A helical minibinder on the strands of an Ig-like domain

A binding site spread across β-strands poses a problem of fit: a helix must cover exposed aromatic side chains while accommodating the polar and charged groups among them. The target here is an Ig-like domain-containing protein from Papilionoidea, and the binder has 63 residues. All structures and binding effects described are model predictions, not experimental findings.

Target sequence: MFNLVSLLVTAALVSLQCSRQAYALLERPKLIHHNNLESNEIPTPRRRELHKYVKIDQGLPEIITNPELPLVLQCVIWGKPAPVVTWLKNGLAITDFEEDSNEIFSSHPTSVAGLMSKLVVPAPANGDVYTCVGTAGSKQKTNSTTIYTDEDSEELELPTAPLITAYYNSILQVMGSSITLPCRHYSPTKAQVYWLDRDEELIFDNSRMRVLPSGDLHIKDLSFETDMGQYTCTVKNSYGTDTASTFLYVLRG

Starting binder: MKDERLEKLMDKIYDMALGNEEEPSKELKDELSEEFSEFKGFTPQSVKQLFELKKHIAEMEKE

Modelled complex:
């Protein structure tokens, strides 16, 4: 009798302890939310019309039939703040091919950009669905295509020139902030990524500018007078090159 | 005074984008490219990129 009651009390205490641990982990994110709620309620409703915007300006056709291989899909996404793209295959996110995208994109909250994004699909199967997901802050837009092919695709590993798969057409950001300009690529062989500045001169790493391992260009402390203009990314392998330009618009404070 | 001239050119492109034009004419693009030619980092392609940027900003402001 007493042993059974003691066992039940012990089991109840262990259950409470486990629930408290799980609840404490969940509450950490919740404590962060309290501050935001207090500041937003008093004077006006949310300022939705101002701050976040995403549009797929050039998306995917509904259907692609018997595409030439490799299939190259393109999405053009405009957003405020500067958008990011996630590609899905049959609802599942696609991992990068060669470069880990780590640490990108604390884009400035008032930034505006048009992102040019490509996905290389060497061997699509009949009925595959590809989706581009454009995200700007908390807003998303999606666009999908379904692939129909008569035959099993055969992946050919022919050596080819590289292809730039992510870059801004243009980006606007305030002076005094830092920015990262993407230049992602697909290349079947090792490739070099380099940038030319607005004077068409090669960018070397320094205290203000650094070409990241991903190929992206990081620029600190933007200046309206010295930094606004066209920046050119080139990706080169032993079979050729690809080139894309980004217009950086530095906004005066 | 290059800064003030550049800002006026930027405003001119913004005003064209507010007009909801799909793309400026070739003659206008060539004229703007010559006006921009003394500013580093501007090319005929960058004039088109800047027009597209301003047009999308104008669309965002209407929403």
């Amino acid at each position: 009798m007493f042993n059974l009651v003691s066992l039940l009390v012990t089991a109840a205490l262990v259950s409470l302890q486990c629930s408290r641990q799980a609840y404490a982990l969940l509450e950490r994110p919740k404590l962060i939310h309290h501050n935001n709620l207090e500041s937003n309620e008093i004077p006006t409703p949310r300022r939705r019309e101002l701050h976040k915007y995403v549009k797929i300006d050039q998306g995917l056709p509904e259907i692609i039939t018997n595409p030439e291989l490799p299939l190259v899909l393109q999405c053009v996404i405009w957003g405020k703040p500067a958008p990011v793209v996630t590609w899905l295959k049959n609802g599942l996110a696609i991992t990068d091919f060669e470069e880990d995208s780590n640490e990108i994109f604390s884009s400035h909250p008032t930034s505006v950009a048009g992102l040019m994004s490509k996905l290389v699909v060497p061997a699509p199967a009949n009925g595959d669905v590809y989706t581009c997901v454009g995200t700007a802050g908390s807003k998303q837009k999606t666009n999908s295509t379904t692939i129909y092919t008569d035959e099993d695709s055969e992946e050919l590993e022919l050596p080819t020139a590289p292809l730039i798969t992510a870059y801004y057409n243009s980006i606007l950001q305030v002076m005094g902030s830092s920015i990262t300009l993407p230049c992602r690529h697909y290349s079947p062989t090792k490739a070099q990524v380099y940038w030319l500045d607005r004077d068409e001169e090669l960018i070397f790493d320094n205290s203000r500018m650094r070409v990241l391992p991903s190929g992206d260009l990081h620029i600190k402390d933007l200046s309206f007078e010295t930094d606004m203009g066209q920046y050119t990314c080139t990706v080169k392998n032993s079979y050729g090159t690809d080139t894309a330009s980004t217009f950086l618009y530095v906004l005066r404070g | 005074m290059k800064d003030e001239r550049l800002e006026k050119l930027m405003d001119k492109i913004y005003d064209m984008a507010l007009g909801n034009e799909e793309e400026p004419s070739k003659e206008l693009k060539d004229e703007l490219s010559e006006e921009f030619s003394e500013f580093k980092g501007f090319t005929p392609q960058s004039v088109k990129q800047l027009f597209e940027l301003k047009k999308h900003i104008a669309e965002m402001e209407k929403e």

The binder meets the target through its first helix, its third helix and the loops flanking the third. Every swap is in the binder, and its contacts are target residues. Each variant is compared with the template, the best design so far.

The first variant is Phe42→Asn + Gln45→Phe. Loop residue Phe42 rests on the target's Phe247, while Gln45, in the third helix, only grazes Gln230 and Ser245. The pair is predicted to be severely damaging, and no reliable binding mode emerges. Losing an aromatic contact could be responsible, as could adding a bulky ring nearby.

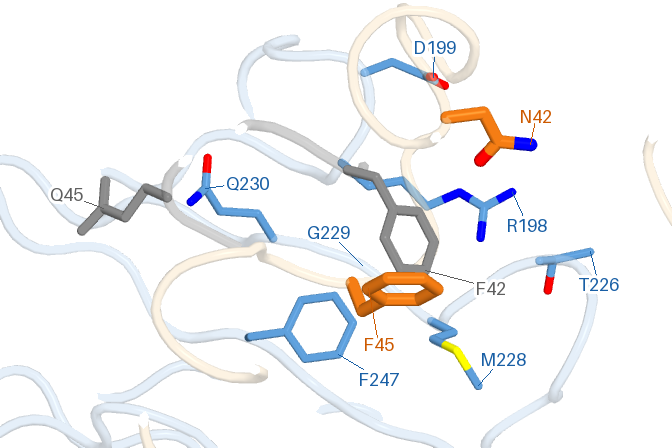
Phe42→Asn + Gln45→Phe laid onto the earlier pose near target Met228, Gln230 and Phe247, with old side chains gray, new ones orange and target residues blue. These views use one predicted model apiece and draw its polar contacts as dashes; only those that persist from model to model count as bonds in the text.

Leu53→Ile alters a third-helix residue that sits against the target's Trp78, Val112, Ser170, Leu172 and Tyr249. The swap is predicted to be tolerated. Isoleucine trades Tyr249 for Ile171 and keeps the rest, suggesting that this largely nonpolar patch accepts either branching pattern.

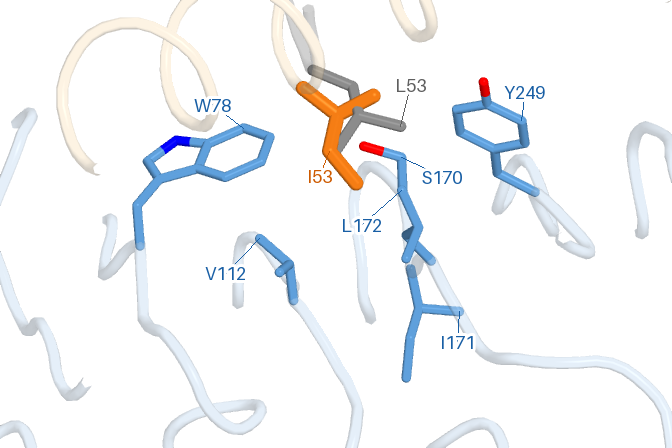
Leu53→Ile among target Trp78, Val112, Ser170, Ile171, Leu172 and Tyr249.

Lys40→Leu + Lys54→Met removes two positive charges. Loop residue Lys40 forms a salt bridge with the target's Asp199, and Lys54, in the third helix, lies against Tyr249 and hydrogen-bonds to it. Predicted affinity holds level. Leu40 leans on Arg198 and Asp199, Met54 finds no lasting partner, and contacts elsewhere come and go, so gains and losses may cancel.

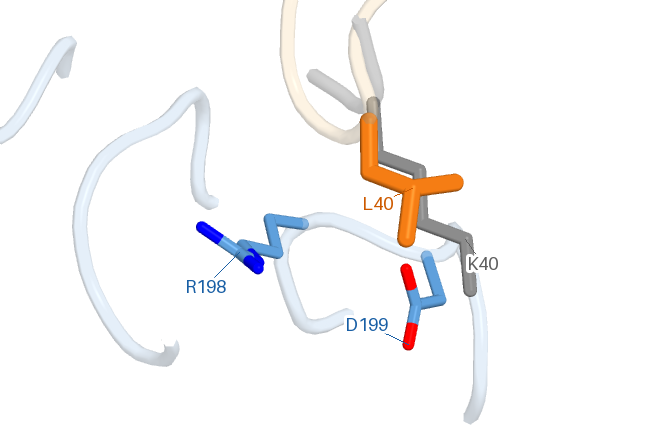
Lys40→Leu beside target Arg198 and Asp199, with the old binder laid onto the new pose.

Lys40→Asn + Glu52→His again alters the partner of Asp199, along with a third-helix glutamate that touches the target's Trp78 and hydrogen-bonds to Asn169. The combination is predicted to be harmless. Asn40 hydrogen-bonds to Asp199, perhaps standing in for the salt bridge, and His52 retains only Trp78.

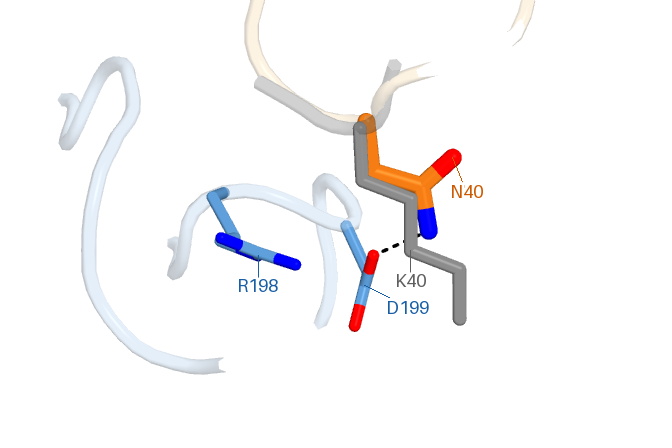
Lys40→Asn beside target Arg198 and Asp199.

Lys54→Met now comes alone, at the residue hydrogen-bonded to the target's Tyr249. It is predicted to improve binding, and this variant becomes the template. Methionine loses the hydrogen bond but stays against the tyrosine. A neutral, flexible chain may cover the ring without the cost of partly burying a charge. That contact was absent alongside Leu40, which may be why the earlier pair showed no gain.

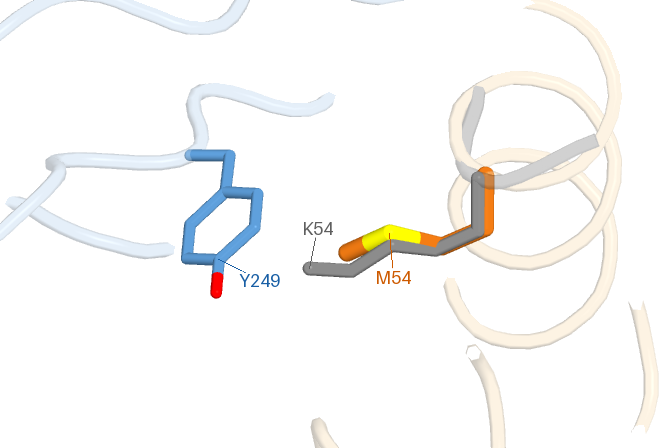
Lys54→Met beside target Tyr249.

Phe42→Leu changes the loop residue that, in this template, touches the target's Met228 and Phe247. The variant ranks worse and is set aside. Leucine reaches only Phe247, the binder shifts, and two polar links disappear: the salt bridge from binder Glu7 to Arg252 and the hydrogen bond from binder Thr43 to Gln230. The larger, flat ring probably helps seat the binder.

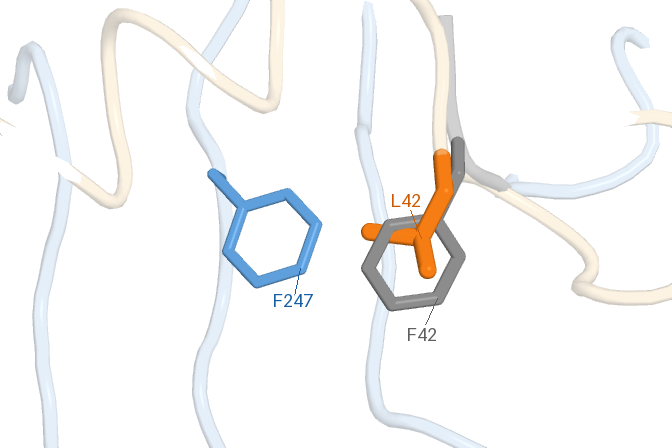
Phe42→Leu at target Phe247, with the old binder laid onto the new pose.

Met60→Ile + Glu63→Gln concerns the binder's C-terminal end. Met60, in the third helix, spans the target's Tyr53, Trp78, Gly79, Lys80 and Val112, whereas Glu63 has no persistent contact. The variant ranks about level. In a shifted pose, Ile60 loses Trp78 and Gly79, but Gln63 touches Tyr53 and binder Glu59 hydrogen-bonds to it, possibly compensating.

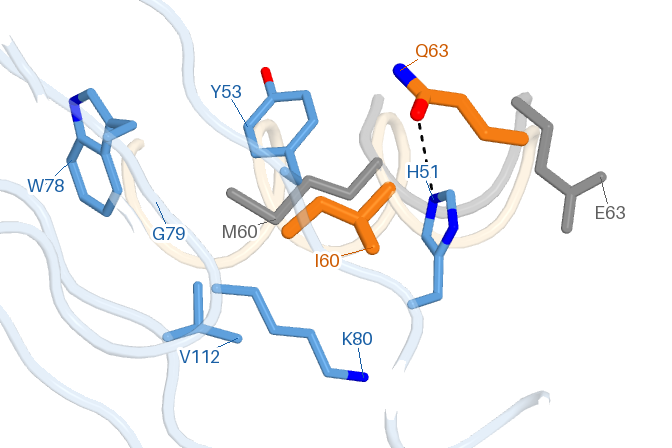
Met60→Ile + Glu63→Gln near target Tyr53, Trp78, Gly79, Lys80 and Val112.

Leu53→Glu replaces the leucine now lying among the target's Trp78, Ser170, Leu172 and Tyr249. Predicted affinity falls sharply, and the complex cannot be modelled with confidence. Since isoleucine was accepted here, the likely cause is the cost of stripping water from a carboxylate in mostly nonpolar surroundings.

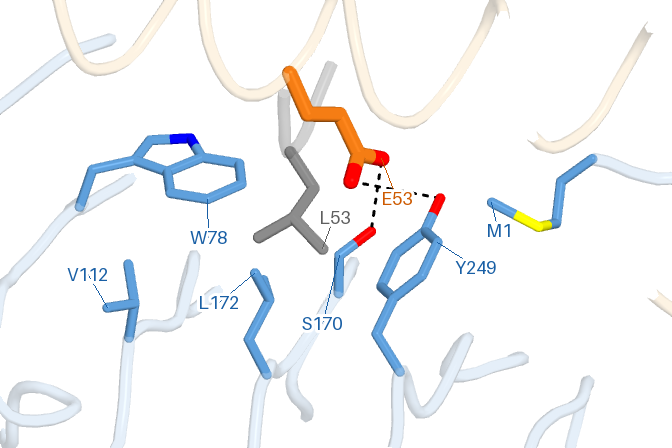
Leu53→Glu near target Trp78, Val112, Ser170, Leu172 and Tyr249.

Glu52→Asn shortens and neutralizes a side chain that touches the target's Trp78, hydrogen-bonds to Asn169 and lies near the like-charged Asp57. The swap is predicted to be tolerated. Asparagine only brushes Trp78 and Asn169, so either those contacts matter little or relief from repulsion offsets their loss.

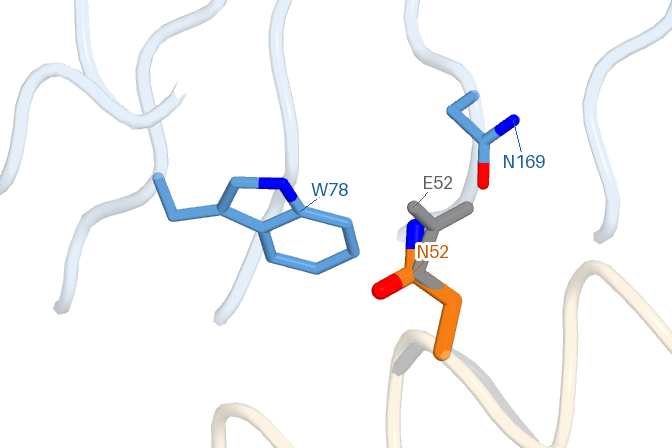
Glu52→Asn beside target Trp78 and Asn169.

Met10→Leu + Glu63→Gln combines the two ends of the binder. Met10, in the first helix, contacts the target's Met228 and Tyr249, while Glu63 has no regular partner. The pair is predicted to be advantageous, and both swaps enter the template. The pose shifts, Leu10 adds Phe224 to its neighbors, and Gln63 skims Tyr53. Broader nonpolar contact is a plausible reason, although neither swap is tested alone.

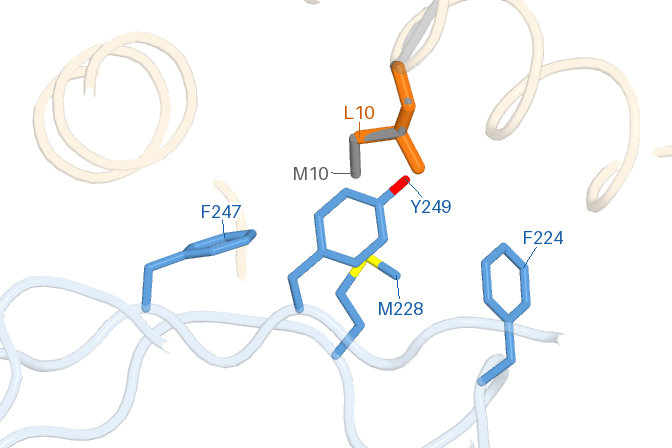
Met10→Leu among target Phe224, Met228, Phe247 and Tyr249.

In Leu18→Lys + Ser46→Gly, the first-helix leucine has no sustained target contact, and the third-helix serine rests on the target's Phe247. Predicted affinity rises, and both swaps are carried forward. Lys18 stays clear of the target, and Gly46 only lightly touches Gln230 and Phe247. Binder Lys40, Thr43 and Gln49 gain contacts, while Leu53 and Met60 each lose one. Glycine may allow a closer approach, or lysine may better suit a site away from the interface; the two cannot be separated.

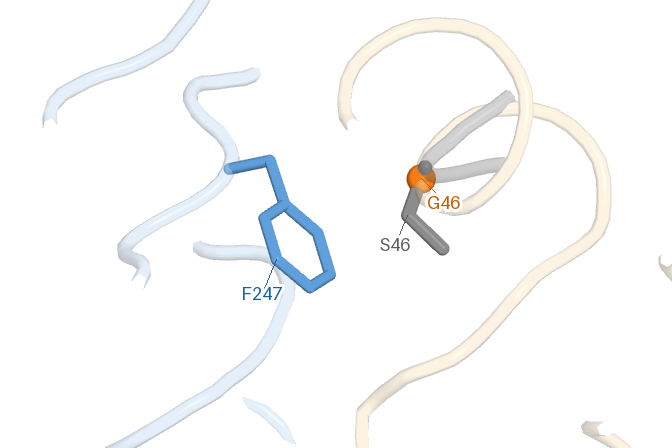
Ser46→Gly at target Phe247, with the old binder laid onto the new pose.

Lys40→Pro + Met60→Ile alters the salt bridge to the target's Asp199 and the methionine covering Tyr53, Trp78, Gly79 and Val112. The variant ranks much like the template. Pro40 touches Arg198 instead, and Ile60 meets Tyr53, Lys80 and Val112. Both positions appear to have alternative ways of making contact.

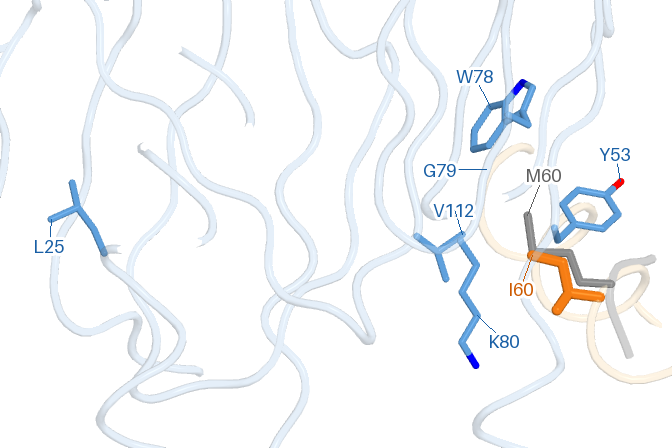
Met60→Ile near target Tyr53, Trp78, Gly79, Lys80 and Val112.

Gly41→Ala + Gln49→Asp changes two hydrogen-bonding positions. Loop residue Gly41 pairs backbone to backbone with the target's Gln230. Gln49, in the third helix, bonds to the backbones of Asn169 and Ser245 and to the Ser245 side chain, and also touches Phe247. The pair is predicted to impair binding greatly. Those hydrogen bonds vanish, Asp49 bonds to Gln230 instead, and the binder moves, with Leu10 losing all its target partners. Alanine may crowd the backbone pairing, and aspartate is shorter than glutamine and lacks its donor group. Either could explain the loss.

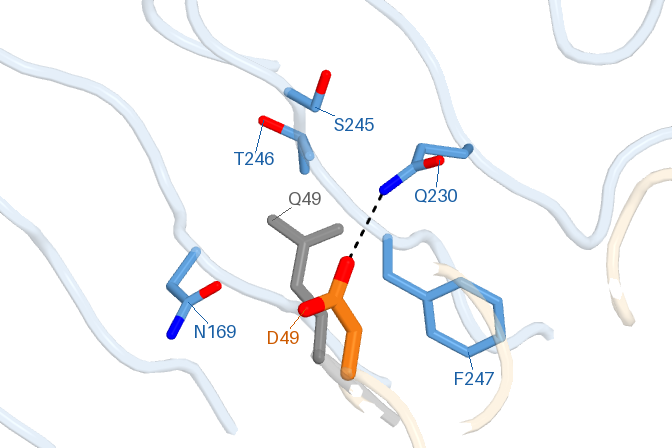
Gln49→Asp near target Asn169, Gln230, Ser245 and Phe247.

Met60→Ile by itself revisits the contact with the target's Tyr53, Trp78, Gly79 and Val112. It is predicted to be harmless. Isoleucine again exchanges Trp78 and Gly79 for Lys80, while binder Leu53 regains Leu172 and binder Glu59 bonds to Tyr53, apparently an even trade.

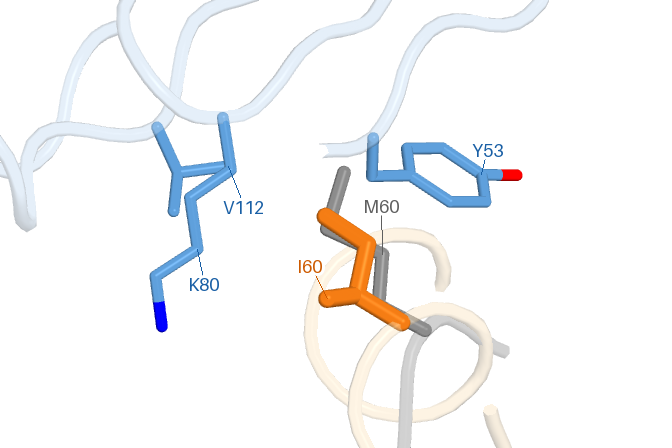
Met60→Ile at target Tyr53, Lys80 and Val112, with the old binder laid onto the new pose.

Asp15→Gln + Lys40→Pro pairs a first-helix residue lacking any stable contact with the lysine bridging to the target's Asp199. Predicted affinity is essentially unchanged, and the template stands. Gln15 remains uninvolved and Pro40 again meets Arg198, further suggesting that this salt bridge is dispensable.

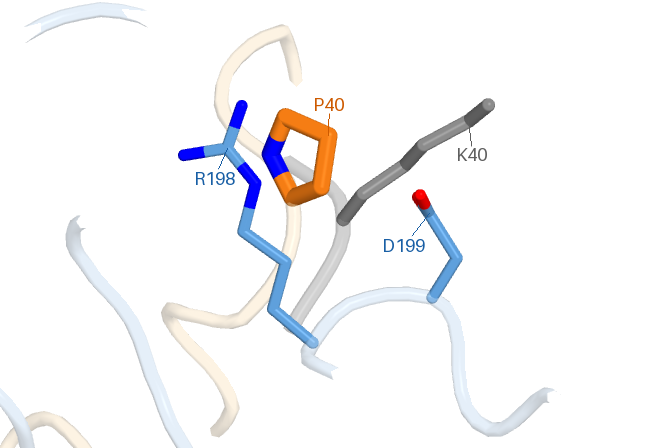
Lys40→Pro beside target Arg198 and Asp199.

The best design overall carries Met10→Leu + Leu18→Lys + Ser46→Gly + Lys54→Met + Glu63→Gln. It ranks far better than the starting binder, and its interface is predicted with confidence.

Final binder: MKDERLEKLLDKIYDMAKGNEEEPSKELKDELSEEFSEFKGFTPQGVKQLFELMKHIAEMEKQ

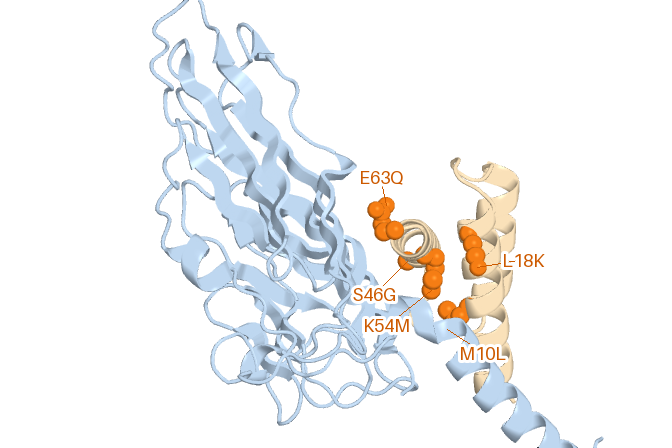
The final complex, with the target pale blue, the binder pale orange and side chains that differ from the start as orange spheres.

For this target, the predictions favor nonpolar cover for the aromatic side chains. That means phenylalanine at binder position 42 against the target's Met228 and Phe247, leucine or isoleucine at 53 beside Trp78, and methionine rather than lysine at 54 against Tyr249. Leu10 and Gly46 are also favored, though each is supported only as half of a pair. Binder Gly41 and Gln49, which hydrogen-bond to the target's backbone, are best kept. Positions 40 and 52 appear permissive, and 60 accepts methionine or isoleucine. The predictions disfavor an acidic side chain at 53, a smaller one at 42, and alanine at 41 combined with aspartate at 49.